# Designing a nanobody against a GP-PDE domain-containing protein

A bulky strand tryptophan stands out at the binding site on this GP-PDE domain-containing protein from Pseudomonadota. All structures and outcomes here are model predictions rather than measurements.

Target: MSARTTLQSFDWRTLAIARKIAPEIETACLTSEDSNFDTVKPDASGRSPWHAGLTFAEYVGSVPKLVEAAGCAVWSANAPSLTKARIDEAHALKLKVLAWTVNDRAEMSRLIDLGVDGLITDYPDRLGKLLEERGIRWR

Starting nanobody: QVQLQESGGGLVQAGGSLRLSCAASGSISSANLVGWYRQAPGKQRELVAVILGDRTEYADSVKGRFTISRDNAKNTVYLQMDSLRPEDTAVYYCNAAGGIHTRPDYWGQGTQVTVSS

Structure prediction before any mutation:
């Protein structure tokens, strides 16, 4: 577990504890906004059970602001939820943006063009070839 | 994909012990952060204990009574629960978080622990 380790979780309480017990690591806040699995939508109490007590409304409906407030250095989002505007907002807050899970080469290209800082994929060789072709070096 | 299965729950008298297991169908390494959580009826899920490598942390309510441990050969994380109290009654869940190079984290289905007075 070195200074280059970044842990990700949907449960942001876990990430806060990770930073406490291993202060040398960075954390990546996972979000999903899929209709079948939505970690951002508040429950009946007005809060998301995933976000360590932070509320979406308190941060003007901005997922990047929530992620920054949670102490994460990285926002790791389901790919369909990302837009250029959201990525630009995250970058203005000094966050890196990752997209998951991106296996299709055309979708990889689209997200690279939108400005993501990385992709989570089941096909790392495919991504590696695409990055090489584009002259992009990540990490 | 890694799937997690909790087991070891049951009914126990106050003062008793149980050991919960979180077994993974795929590989879990010491680089994964594994946590035990619990949710009592009408309450939010709360963190109980975490393990990351050889580092551990516990909720104040369980310190000195619960011990989290890892058996890498069996791909399993344990929660040893001693000196159980009725307020420990809950569904217990495990979760494994990994690095950004892996798929998103996983949650188990939970195992019921009921502590009778």

Numbering is sequential along each chain, not by an antibody scheme. Residues are the binder's unless marked as the target's. Initially, CDR3 runs along the target's Thr6–Gln8 strand and reaches its Trp100, while CDR1, CDR2 and the framework cover the helix bearing target Thr14, Ile17 and Ile21.

## Round 1: Leu33→Tyr/Leu52→Lys/Gly98→Asp/Gly99→Asp

Problem: Do these substitutions weaken or strengthen association with the target?

Solution: They are predicted to weaken it greatly. No reliable pose emerges. Leu52 originally touches target Met1, Leu7 and Ile21, greasy partners that probably suit lysine poorly, and both glycines lie against the target strand, where aspartates may not fit.

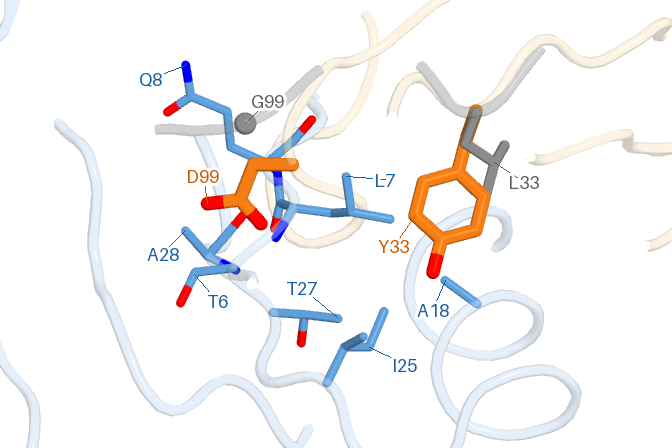
Leu33→Tyr/Gly99→Asp overlaid on the earlier pose near target Leu7, Gln8 and Ala18, with old side chains gray, new ones orange and target residues blue. In every panel, a dashed line is a polar contact in that particular model; the text follows the consensus of the predictions, so the two can differ.

## Round 2: Gly98→Leu/Gly99→Ile/Pro104→Ala/Asp105→Ile

Problem: Would dropping this variant mean missing a better binder?

Solution: No, predicted binding declines sharply. The model cannot place it confidently. Bulk may disrupt Gly98's backbone pairing with target Gln8, while alanine offers less than Pro104 to target Phe10, Leu30 and Trp100.

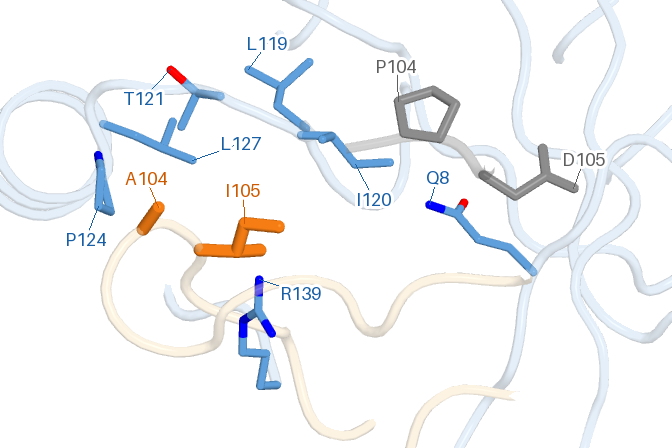
Pro104→Ala/Asp105→Ile overlaid on the earlier pose near target Gln8, Ile120 and Thr121.

## Round 3: Leu52→Thr/Glu57→Leu/Arg103→Phe/Asp105→Ser

Problem: Is the binder improved by these substitutions?

Solution: It appears not; predicted binding worsens greatly. With no dependable pose, the cause is uncertain. The variant removes the charges behind Glu57's salt bridge to target Lys20 and Arg103's to target Asp122, and makes position 52 more polar.

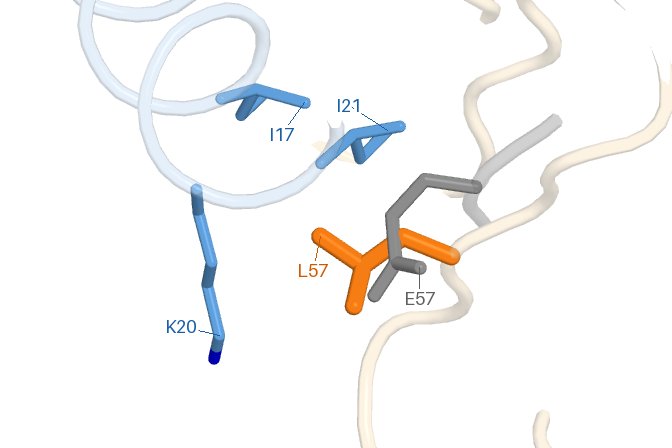
Glu57→Leu beside target Ile17, Lys20 and Ile21.

## Round 4: Asn95→Asp/Gly98→Glu

Problem: Is this version a better binder than the best design so far?

Solution: No, it is predicted to be far poorer. Its placement is unresolved. Asn95 only grazes target Ser9, so crowding of Gly98's backbone bond to target Gln8 is the likelier cause.

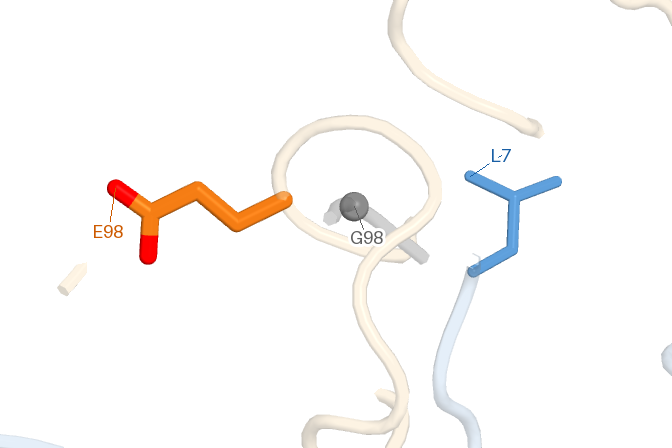
Gly98→Glu overlaid on the earlier pose near target Leu7.

## Round 5: His101→Gly/Asp105→Glu

Problem: Were the binder to carry this pair, how would it fare?

Solution: Likely worse than the best design so far. The longer Glu105 keeps the hydrogen bond to target Ser9 and reaches target Phe10's backbone, while Gly101 makes only faint contact. Arg103 loses its salt bridge to target Asp122, which may offset the gain.

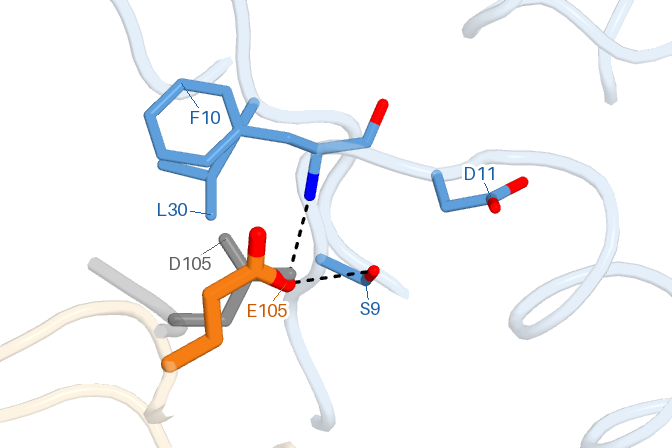
Asp105→Glu beside target Ser9, Phe10 and Asp11.

## Round 6: Ile100→Ser/His101→Asp

Problem: Does this pair weaken or strengthen association?

Solution: It weakens predicted association. Ser100 gives up isoleucine's backbone bond to target Thr6 and its packing against target Thr6, Gln8 and Leu98. Position 101 stays unengaged. Gly98's bond to target Gln8 also disappears, suggesting that the loop loosens from the strand.

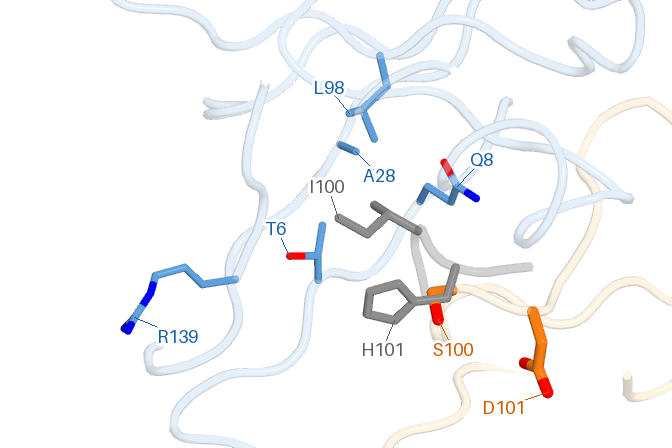
Ile100→Ser/His101→Asp near target Thr6, Gln8 and Leu98.

## Round 7: Ser30→Ala/Leu33→Arg/Arg103→Asn/Pro104→Met

Problem: Would leaving this variant out mean missing a better binder?

Solution: No, expected binding falls steeply. The model settles on no pose. Ser30 has no stable contact to lose, but Leu33 rests against target Thr14 and Ala18, where a long, charged arginine may fit badly.

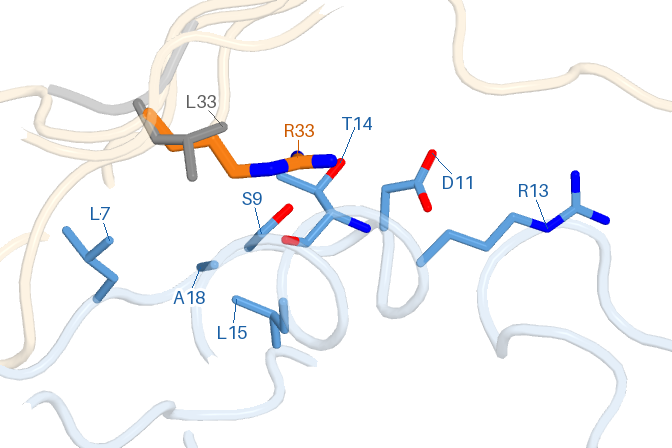
Leu33→Arg overlaid on the earlier pose near target Leu7, Thr14 and Ala18.

## Round 8: Asn32→Ile/Leu52→Phe

Problem: Is the binder improved by this pair?

Solution: It appears so; predicted binding strengthens, and both substitutions carry forward. Phe52 keeps target Leu7 and exchanges target Met1 and Ile21 for Ala22 and Ile25, plausibly covering this hydrophobic patch better. Ile32 makes no lasting contact, and Leu33 loses target Thr14.

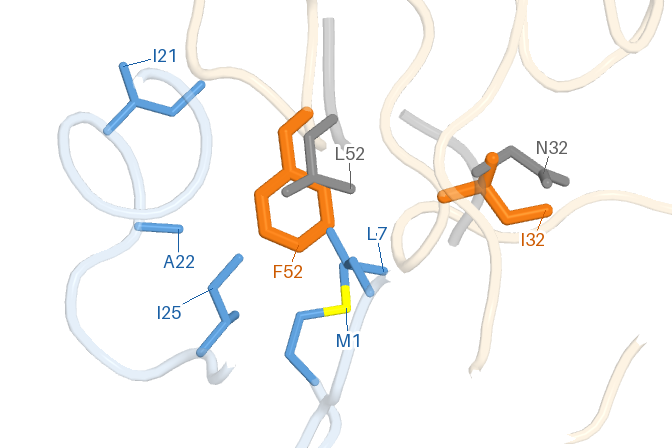
Asn32→Ile/Leu52→Phe near target Leu7, Ala22 and Ile25.

## Round 9: Phe52→Ile/Gly53→Asp/Glu57→Ser/Asp105→Glu

Problem: Does this version bind better than the best design so far?

Solution: Yes, it is the better predicted binder, and all four substitutions stay. Ile52 shifts onto target Ala18, Ile21 and Ala22, while Ile32 now meets target Thr5 and Leu7, perhaps using space the phenylalanine vacates. Glu105 hydrogen-bonds to target Ser9 and lies against target Phe10. Ser57 touches target Ile21 but forfeits the salt bridge to target Lys20; Asp53 stays unengaged.

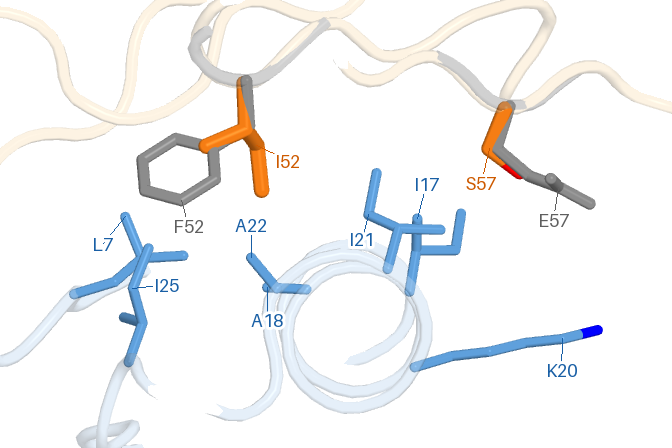
Phe52→Ile/Glu57→Ser near target Ala18, Lys20, Ile21 and Ala22.

## Round 10: Ile32→Val/Arg55→Leu/Ser57→Asp/Thr102→Val

Problem: How would a binder carrying these substitutions fare?

Solution: Likely worse than the best design so far. Both valines preserve their contacts, and Asp57 restores a salt bridge to target Lys20. However, Leu55 cannot reproduce arginine's salt bridge to target Glu24 or its hydrogen bond to target Ile21's backbone, probably the larger effect.

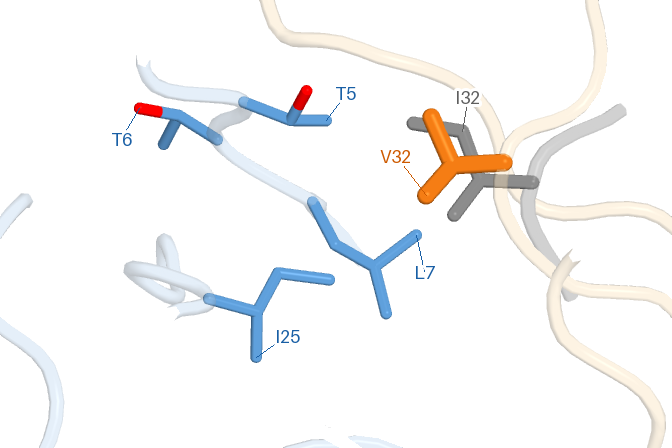
Ile32→Val beside target Thr5 and Leu7.

## Round 11: Arg55→Pro/Gly98→Ala/Gly99→Leu/Glu105→Lys

Problem: Do these substitutions weaken or strengthen association?

Solution: They weaken it greatly in the model. Pro55 retains only packing against target Ile21. Ala98 keeps its backbone bond to target Gln8, but Leu99 loses the one glycine makes, and Lys105 no longer bonds to target Ser9. These polar losses may add up.

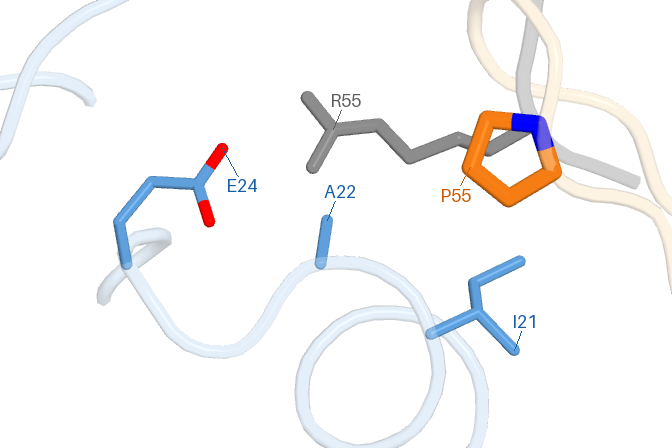
Arg55→Pro near target Ile21, Ala22 and Glu24.

## Round 12: Ile52→Val/Thr56→Gly/Ile100→Lys/Glu105→Pro

Problem: Would dropping this variant mean missing a better binder?

Solution: No, predicted binding is about the same, so it is not adopted. Val52 keeps isoleucine's partners, and position 56 remains marginal. Lys100 largely leaves the strand, and Pro105 trades target Ser9 and Phe10 for Trp50. New packing of Thr102 against target Trp100 and Ile120 may compensate.

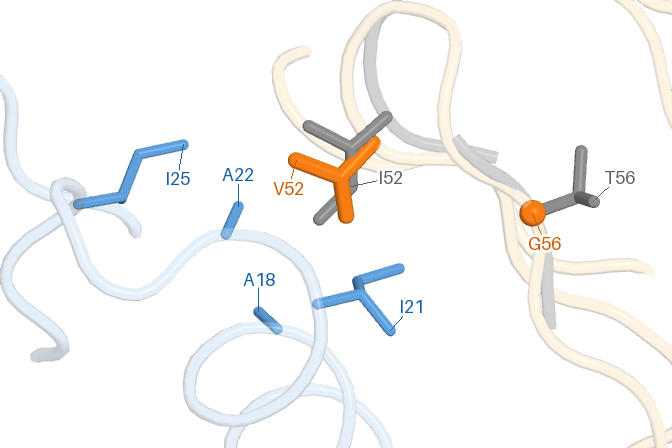
Ile52→Val/Thr56→Gly near target Ala18, Ile21 and Ala22.

## Round 13: Leu33→Trp/Ile52→Glu/Ala97→Ile/Arg103→Lys

Problem: Is the binder improved by this set?

Solution: It appears not; predicted binding is far weaker. No trustworthy pose results. Glu52 would bring charge to the nonpolar target Ala18, Ile21 and Ala22, while Trp33 and Ile97 add bulk near target Leu7.

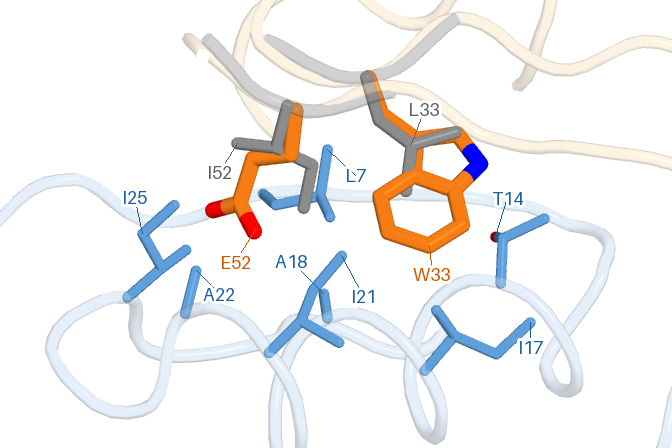
Leu33→Trp/Ile52→Glu overlaid on the earlier pose near target Leu7, Thr14 and Ile21.

## Round 14: Ile32→Gly/Arg55→Thr/Thr56→Lys/Gly99→Ser

Problem: Is this version better than the best design so far?

Solution: No, it is a far poorer predicted binder. Its position is uncertain, but Gly32 lacks a side chain to meet target Thr5 and Leu7, and Thr55 cannot form a salt bridge with target Glu24.

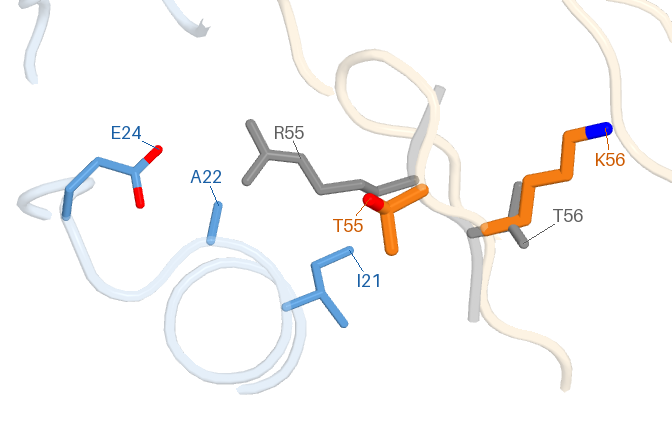
Arg55→Thr/Thr56→Lys near target Ile21, Ala22 and Glu24.

## Round 15: Ile28→Leu/Ser57→Met/Gly99→Pro/Pro104→Leu

Problem: Were the binder to carry this set, how would it fare?

Solution: Likely worse than the best design so far. Met57 adds target Ile17, Pro99 keeps the backbone bond to target Gln8, and Leu104 exchanges target Phe10 for Trp100. Framework Tyr37 loses its hydrogen bond to target Asp11, but the contacts do not clearly explain the decline.

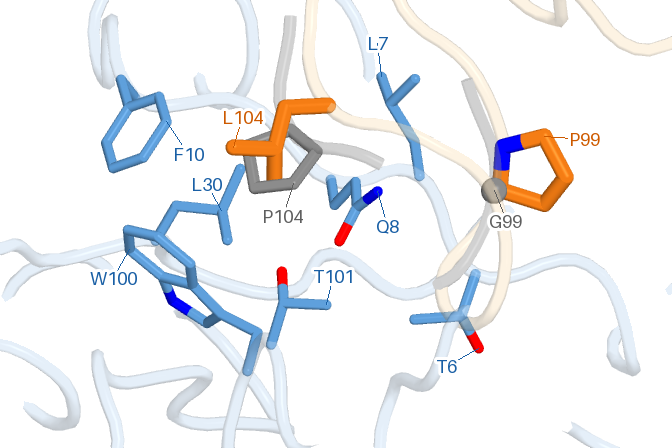
Gly99→Pro/Pro104→Leu near target Gln8, Leu30 and Trp100.

## Round 16: Leu33→Trp/Thr56→Asn/Ile100→Phe/Arg103→Thr

Problem: Does this set weaken or strengthen association?

Solution: It weakens predicted association greatly. Trp33 adds target Ala18 to its partners, but Phe100 loses isoleucine's hold on target Thr6, Gln8 and Leu98, and Tyr37 leaves target Asp11. The large rings may shift the binder without any compensating CDR3 packing.

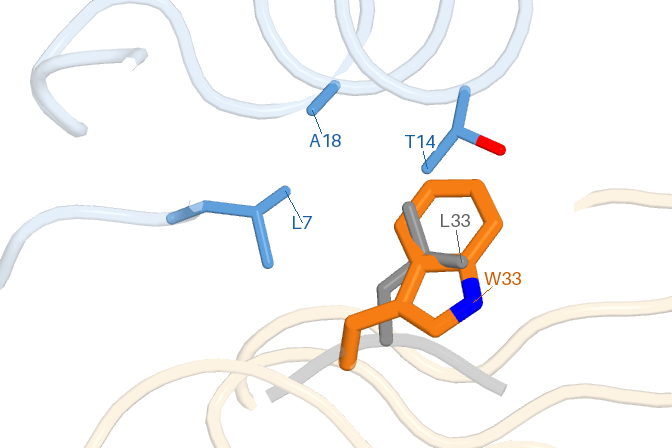
Leu33→Trp beside target Leu7, Thr14 and Ala18.

## Round 17: His101→Gly/Thr102→Pro/Arg103→Pro/Pro104→Leu

Problem: Would setting this variant aside mean missing a better binder?

Solution: Yes, keep it; it is predicted to bind better. Gly101 takes over Thr102's backbone bond to target Gln8, Pro102 rests against target Ile120 and Thr121, and Leu104 adds target Trp100 and Ile120 to Phe10 and Leu30. The prolines may shape the loop for this hydrophobic packing, outweighing lost hydrogen bonds to target Thr6 and Ser9. Gly101 and Leu104 each appear in an earlier, weaker variant, so context seems to matter.

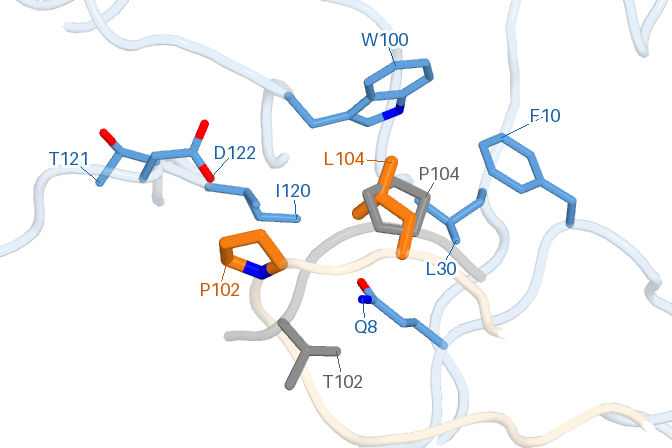
Thr102→Pro/Pro104→Leu near target Phe10, Leu30, Trp100 and Ile120.

## The resulting design

The best design overall combines rounds 8, 9 and 17. It has a confidently modelled interface and is predicted to bind far better than the start.

Final nanobody: QVQLQESGGGLVQAGGSLRLSCAASGSISSAILVGWYRQAPGKQRELVAVIIDDRTSYADSVKGRFTISRDNAKNTVYLQMDSLRPEDTAVYYCNAAGGIGPPLEYWGQGTQVTVSS

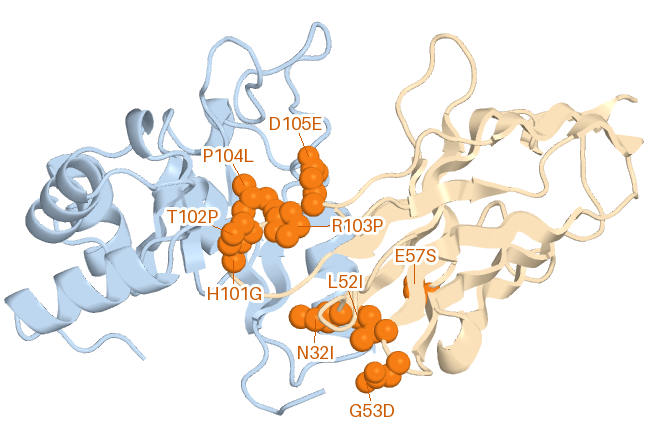
The whole final complex, with the target pale blue, the binder pale orange and side chains that differ from the start as orange spheres.

## What this target wants

Every round changes several residues, so preferences at single positions are inferences. Along the target strand, the predictions favor glycines at 98 and 99, whose backbones bond to target Gln8, joined by Gly101 in the final loop. They favor Ile100, Pro102 and Leu104 for the largely hydrophobic surface around target Phe10, Leu30, Trp100 and Ile120.

Around the helix and target Leu7, they favor nonpolar side chains: Ile32, Leu33 and Ile52, with phenylalanine or valine also workable at 52. Arg55 supplies the charge for target Glu24, while framework Tyr37, Arg45 and Leu47 hold target Asp11, Arg13 and Ile17. The salt bridges to target Lys20 and Asp122 appear dispensable.

The predictions argue against replacing Gly98, Gly99 or Arg55, putting aromatics or arginine at 33, and placing polar or charged residues at 52.